# Reading a nanobody interface on an HMA domain-containing protein

## The starting design and how it sits

The binder is a nanobody (VHH), and its target is an HMA domain-containing protein, possibly represented here by a single domain. All structures and binding outcomes below are predictions, with no measured affinities behind them.

Target sequence: MTQLEVLYRYEQHPTEAAMLALGNAREVYGVRRIHIDKEWKTILVEYDATRLNKQVVSQLLRRAGVDLVEEMPLIPPQPPAETPATSAAPAAPAK

Starting nanobody: QVQLVESGGGLVQPGRSLRLSCAASGYSSTILIMAWYRQAPGKQRELVASITITGRANYADSVKGRFTISRDNGKNTVYLQMNSLKPEDTAVYYCNVYTSPYWGQGTQVTVSS

Structure prediction before any mutation:
Amino acid sequence: MTQLEVLYRYEQHPTEAAMLALGNAREVYGVRRIHIDKEWKTILVEYDATRLNKQVVSQLLRRAGVDLVEEMPLIPPQPPAETPATSAAPAAPAK
Amino acid sequence: QVQLVESGGGLVQPGRSLRLSCAASGYSSTILIMAWYRQAPGKQRELVASITITGRANYADSVKGRFTISRDNGKNTVYLQMNSLKPEDTAVYYCNVYTSPYWGQGTQVTVSS
């Protein structure tokens, strides 16, 4: 038994129909669990790698209506040293 | 609205232990991946450990075998157990929700002989 995880980012929030279809996707052999973070638009799928691969998982999500944009690494990256977009200095926190 | 509060830092001698906690509040859904980073003076912030909602943990090579990350999904809280501390572990430790742009204020860990 080889259980893997894959993380995707999506753009549009899934419709009610897509959420229902995701419930049905959980019944597909080899899909174990589907977790969604609606706050940051990410979806994590646990799957049996002896039955499925990432290409099939992404197809299942897209067929259900999930607007997948990219696969995200499961291990958070180091903060980028040069990108000005990370000027996430806490200037936005409560002052 | 999302807030991250780190705690548990302090000044300790080499070889001692500390346990850090980070509570995430204002979050309406289950957090998929939580992580600890650290930043030493004059260095870039680096990933120390991460843990997925399923309990799969990853560690930087420099802390593997000494640090243990764990989480309480019911509380959206992540912990970092730091054993066998070394002076090189001295840093401000931050928690972060991947892929959130928000960071807490951090908690200082100082290991000195």

Residues are numbered sequentially along each chain, not by an antibody scheme.

The nanobody's CDR1 lies against the target's H35 to I43 stretch, with Y27 and S29 hydrogen-bonding to target D37. CDR2 reaches target E5, H35 and E46. In CDR3, Y98 rests against target L7, P76 and P77, while S100, P101 and Y102 gather around target W40. Framework residues, including Y37 and L47, hold the target's proline-rich segment from P76 onward.

Each step mutates the nanobody and is compared with the reference, the best design so far.

## The proline-rich segment

Step 1. What does A35V, in CDR1, do to predicted affinity?

Result: It stays about level, so the alanine is kept. A35 only grazes target P76, whereas valine packs against it. However, nanobody I33 and L47 lose their packing on P76, and Y37 loses its hydrogen bond to the target's P77 backbone. The new contact seems merely to replace existing ones.

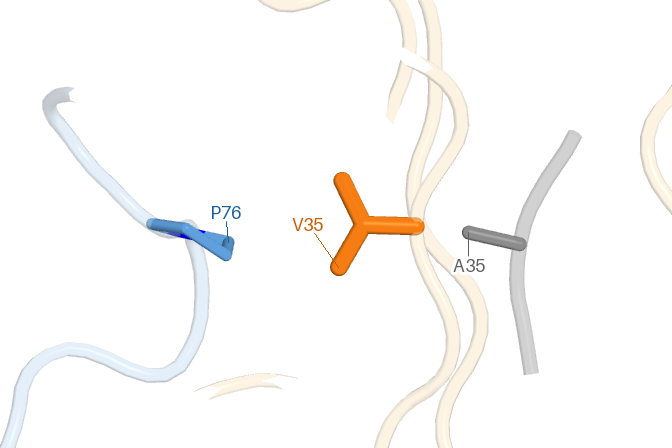
A35V beside target P76, with the old side chain gray, the new one orange and target residues blue. Each close-up shows one of several predicted models, with close polar atoms joined by dashes; the discussion ignores those that don't recur across predictions.

Step 2. How does A35W fare at the same position?

Result: Predicted affinity is lower, and A35 stays. Tryptophan also packs on target P76 and costs the same I33, L47 and Y37 contacts. The contacts do not distinguish it from valine, but its much larger ring may crowd the segment.

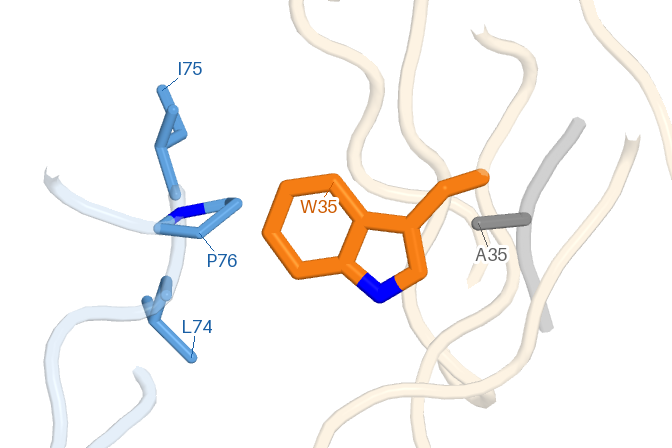
A35W with target L74, I75 and P76.

## The loop around D37 and W40

Step 3. What follows from T30V in CDR1?

Result: The design ranks about the same and is not adopted. T30 only brushes target D37, and valine, with a methyl in place of the hydroxyl, makes no lasting contact. Nanobody S29 also loses its hydrogen bond to D37, apparently at little cost.

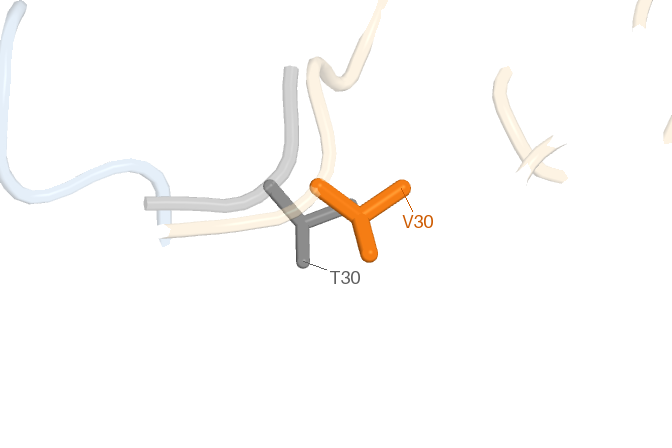
T30V, with no target residue near enough to be drawn.

Step 4. How does Y102P in CDR3 compare with the reference?

Result: Predicted affinity is essentially unchanged, and Y102 remains. Proline gives up the tyrosine's packing on target W40. Nanobody P101 leaves W40 too, and Y37 loses its bond to the target's P77 backbone. New contacts may compensate: the S28 backbone bonds to target E39, and Y98 reaches target M72.

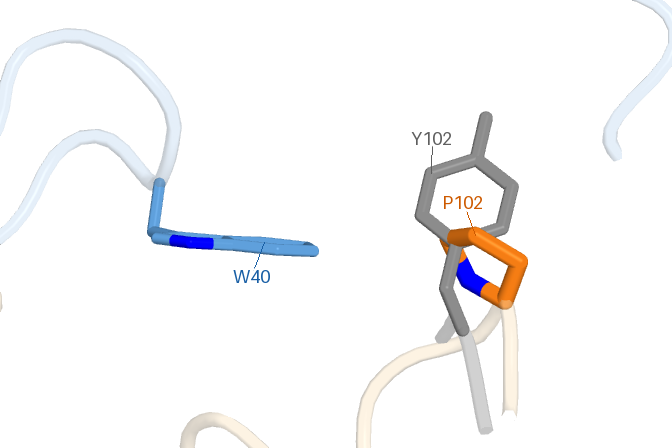
Y102P beside target W40.

Step 5. What is the effect of Y27P in CDR1?

Result: Predicted binding holds steady, so the reference stands. Y27 hydrogen-bonds to target D37 and W40 and lies against E39 and W40, and proline keeps none of this. A well-connected residue can evidently contribute less than its contacts suggest.

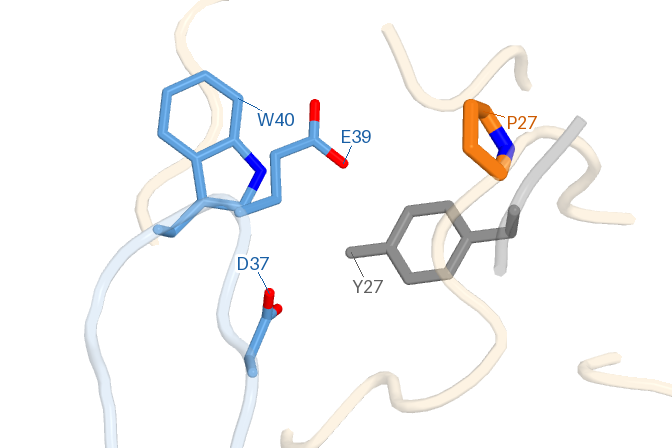
Y27P with target D37, E39 and W40.

## The E5 patch and the rim of W40

Step 6. Where does T54S in CDR2 rank?

Result: It ranks higher and becomes the reference. Serine retains threonine's hydrogen bond to target E5 and its packing on E46, but no longer packs on E5. Nanobody S29 loses its bond to target D37. The contacts do not explain the gain, though shedding a methyl may help a hydroxyl fit between charged side chains.

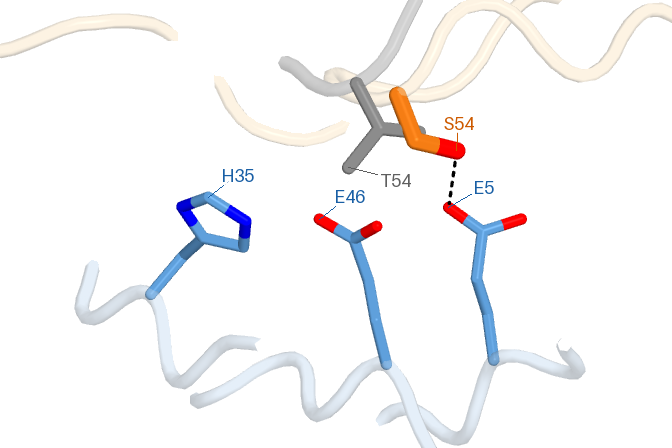
T54S with target E5, H35 and E46.

Step 7. What happens when Y27G in CDR1 is paired with N58R in CDR2?

Result: Predicted affinity hardly moves, and neither mutation is kept. Glycine gives up the tyrosine's packing on target D37 and E39 and its bond to W40, leaving only a glancing contact with E39. Arginine lies against target I75 as asparagine did, with no salt bridge for its charge.

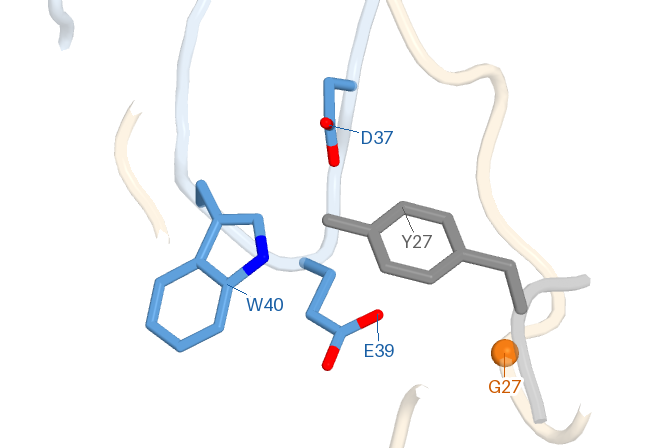
Y27G with target D37, E39 and W40.

Step 8. What does S100T do in CDR3?

Result: It is predicted to boost binding and joins T54S in the reference. Both serine and threonine pack on target W40, but now nanobody Y102 hydrogen-bonds to W40 and P101 reaches target P90. The branched side chain may steady the loop against the tryptophan.

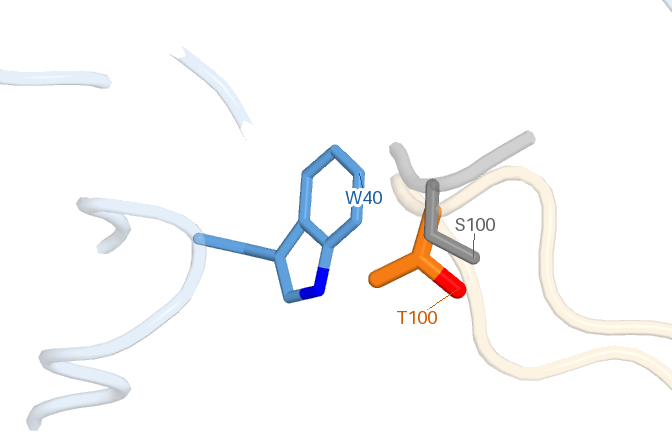
S100T beside target W40.

Step 9. How does predicted affinity respond to S54I in CDR2?

Result: It decreases, so S54 stays. Isoleucine packs on target E5 and E46 but cannot make serine's hydrogen bond to E5, and nanobody P101 loses target P90. Covering carboxylates with hydrocarbon while offering no polar partner is probably unfavorable.

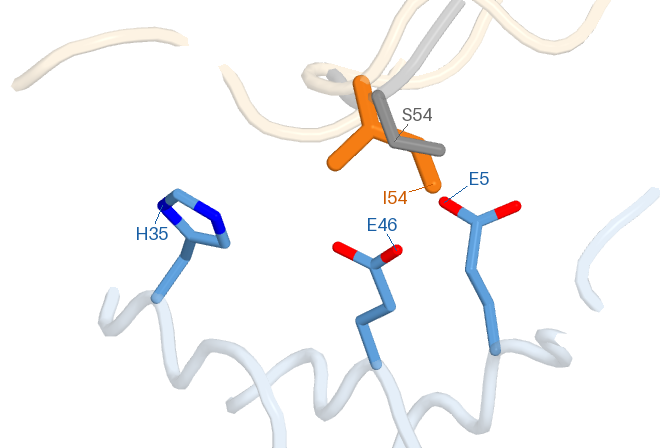
S54I with target E5, H35 and E46.

Step 10. What comes of Y102K in CDR3?

Result: The design ranks lower and is set aside. Y102 now bonds to target E39 and W40 and packs on W40, while lysine finds no steady partner, not even the acidic E39. The contact between nanobody P101 and target P90 also goes. Proline was tolerated here, so losing the ring may not be the whole cause: the flexible, charged chain may fit poorly, or the tyrosine may matter more after S100T.

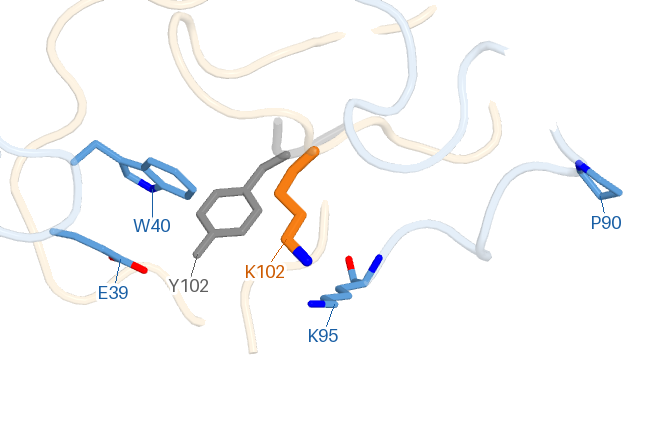
Y102K with target E39, W40, P90 and K95.

## The surface between L7, T42 and P76

Step 11. How do I53L in CDR2 and Y98D in CDR3 fare together?

Result: Predicted affinity is far lower, and both are discarded. In the reference, I53 packs on target H35 and L44, while Y98 lies against L7, P73, P76 and P77 and bonds to the P73 backbone. The mutant cannot be placed reliably on the target, so its contacts are unknown. Putting a short acid on a nonpolar surface is the likelier cause, but the pair does not isolate it.

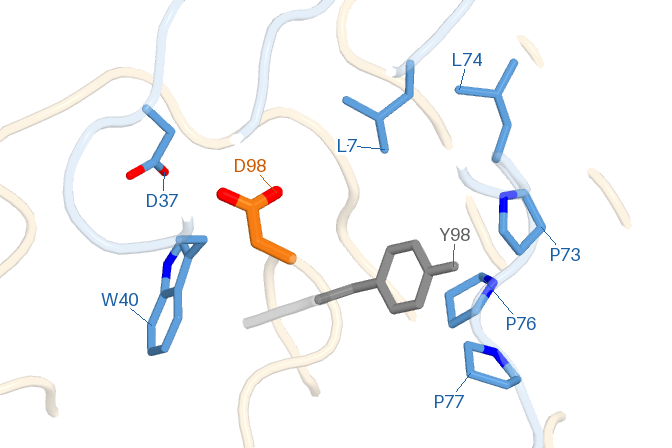
Y98D with target L7, D37, W40, P73, L74, P76 and P77.

Step 12. What does T99I change in CDR3?

Result: The ranking is much the same, and T99 is retained. Isoleucine keeps threonine's packing on target M72 and adds T42, but gives up a hydrogen bond to R9. Nanobody S28 and S29 gain bonds to target E39, and S29 also to D37, while Y102 loses its bond to W40. These exchanges appear to balance.

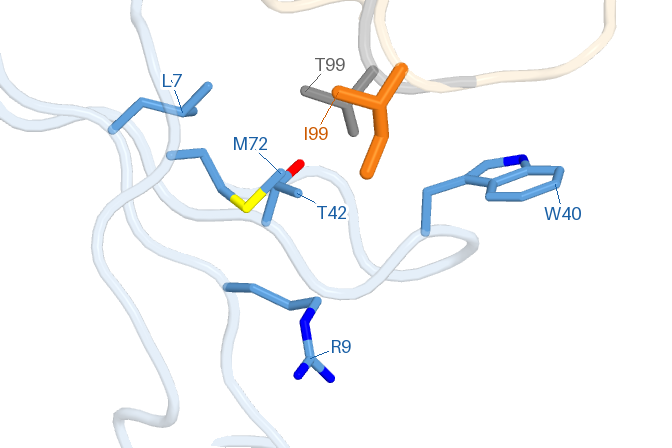
T99I with target L7, R9, W40, T42 and M72.

Step 13. What is predicted for Y98E in CDR3?

Result: Predicted affinity decreases sharply, so Y98 stays. Glutamate abandons the tyrosine's site on target L7 and the prolines. It instead bonds to target T42 and lies against W40 and D37, bringing negative charges close together. Nanobody I33 loses target L44 and P101 loses W40 and P90, although CDR1 gains contacts with E39 and W40. Lost nonpolar packing and charge repulsion probably both contribute, which supports the suspicion about Y98D.

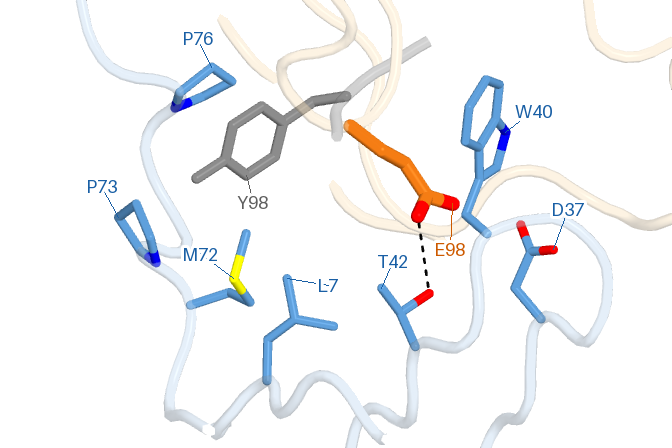
Y98E with target L7, D37, W40, T42, M72, P73 and P76.

## The strands and loop around H35 and D37

Step 14. How does S54N in CDR2 perform with T99Y in CDR3?

Result: Predicted affinity is higher, and both mutations enter the reference. N54 keeps serine's bond to target E5, adds bonds to R33 and H35, and packs on R33 in place of E46. An amide can both donate and accept hydrogen bonds, which suits this mixed patch. Y99 leaves threonine's partners, target R9 and M72, to pack on D37, W40 and T42 and bond to D37.

Nanobody S29 also bonds to target D37 and the K38 backbone, and L32 gains target I36. The contacts acquired in step 8 disappear, as does nanobody I33's packing on target L44. Neither mutation is tested alone, so the credit belongs to the pair.

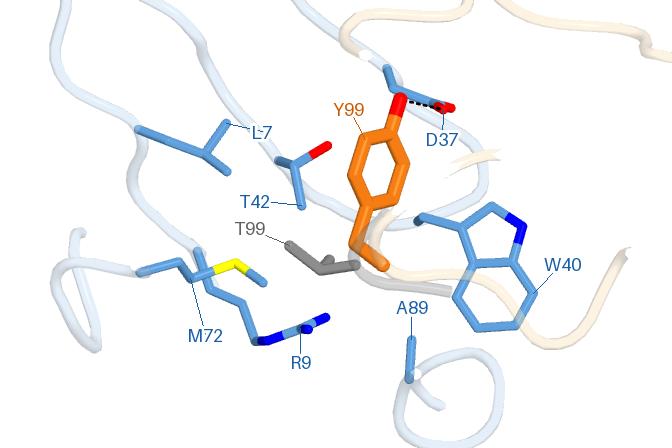
T99Y with target L7, R9, D37, W40, T42, M72 and A89.

Step 15. What is the outcome of Y27H in CDR1 together with Y99W in CDR3?

Result: The design ranks far lower, and the reference is unchanged. H27 preserves a bond to target D37, adds one to E39 and shifts its packing from D37 to E39. W99 keeps target T42 but turns toward R9 and M72, giving up the tyrosine's hold on D37 and W40. Nanobody S29 loses its bonds to target D37 and K38, while N54 gains packing on E46. Earlier tolerance at position 27 points toward the bulky tryptophan, though this remains an inference.

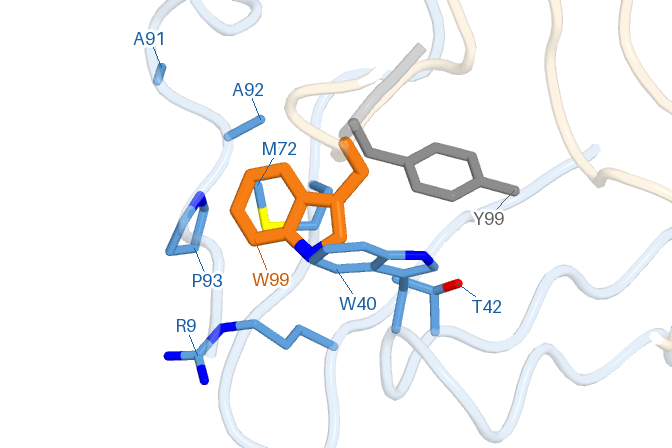
Y99W with target R9, W40, T42, M72, A91, A92 and P93.

Step 16. What do Y27S in CDR1 and Y102R in CDR3 do together?

Result: They are predicted to diminish binding and are not kept. Neither new residue holds a steady contact, so Y27's hold on target D37 and Y102's packing on target W40 are lost. Nanobody Y99 no longer bonds to D37, S29 loses the K38 backbone and L32 loses I36. Added packing by N54 on target E5 and E46, and by Y99 on M72, does not appear to compensate. The outcome echoes Y102K, but Y27S may share responsibility.

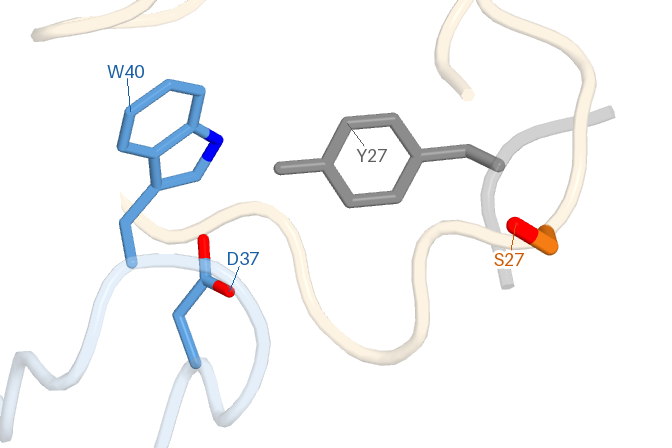
Y27S with target D37 and W40.

## The resulting design

The best design comes from step 14 and differs from the start by T54N, T99Y and S100T. It ranks far higher than the starting nanobody, and its interface is modelled with confidence.

Final nanobody: QVQLVESGGGLVQPGRSLRLSCAASGYSSTILIMAWYRQAPGKQRELVASITINGRANYADSVKGRFTISRDNGKNTVYLQMNSLKPEDTAVYYCNVYYTPYWGQGTQVTVSS

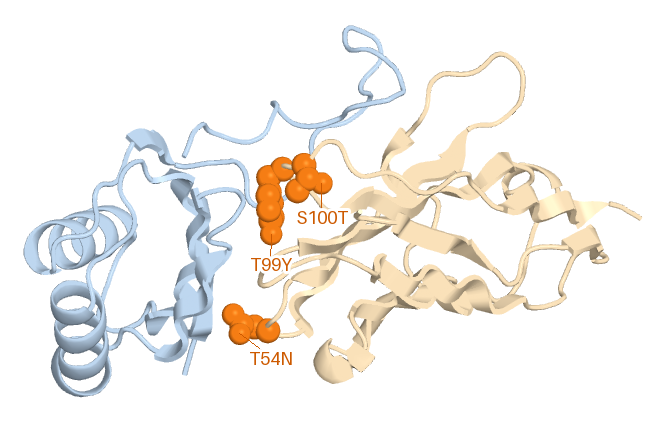
The whole final complex, with the target pale blue, the nanobody pale orange and side chains that differ from the start as orange spheres.

## What this target wants from a binder

The predictions favor an aromatic residue at nanobody position 98, where tyrosine covers target L7, P73, P76 and P77 and bonds to the backbone. Nanobody Y37, L47 and S50 hold the adjoining proline-rich segment, and a small residue at 35 is sufficient there.

Around target D37 and W40, the predictions favor tyrosine at nanobody position 99 (adopted together with N54), threonine at 100 and keeping Y102. Nanobody S29 supplies hydrogen bonds and L32 supplies nonpolar packing, while position 27 tolerates change in the earlier designs.

At target E5, R33 and H35, they favor a compact polar residue at nanobody position 54, either serine or the asparagine of the final pair. In the final model, nanobody T52 also bonds to E5, and R56 forms salt bridges with target E5 and E46.

The predictions argue against an acid at nanobody position 98, a hydrophobic side chain at 54, tryptophan at 35 and probably at 99, and a long, positively charged side chain at 102.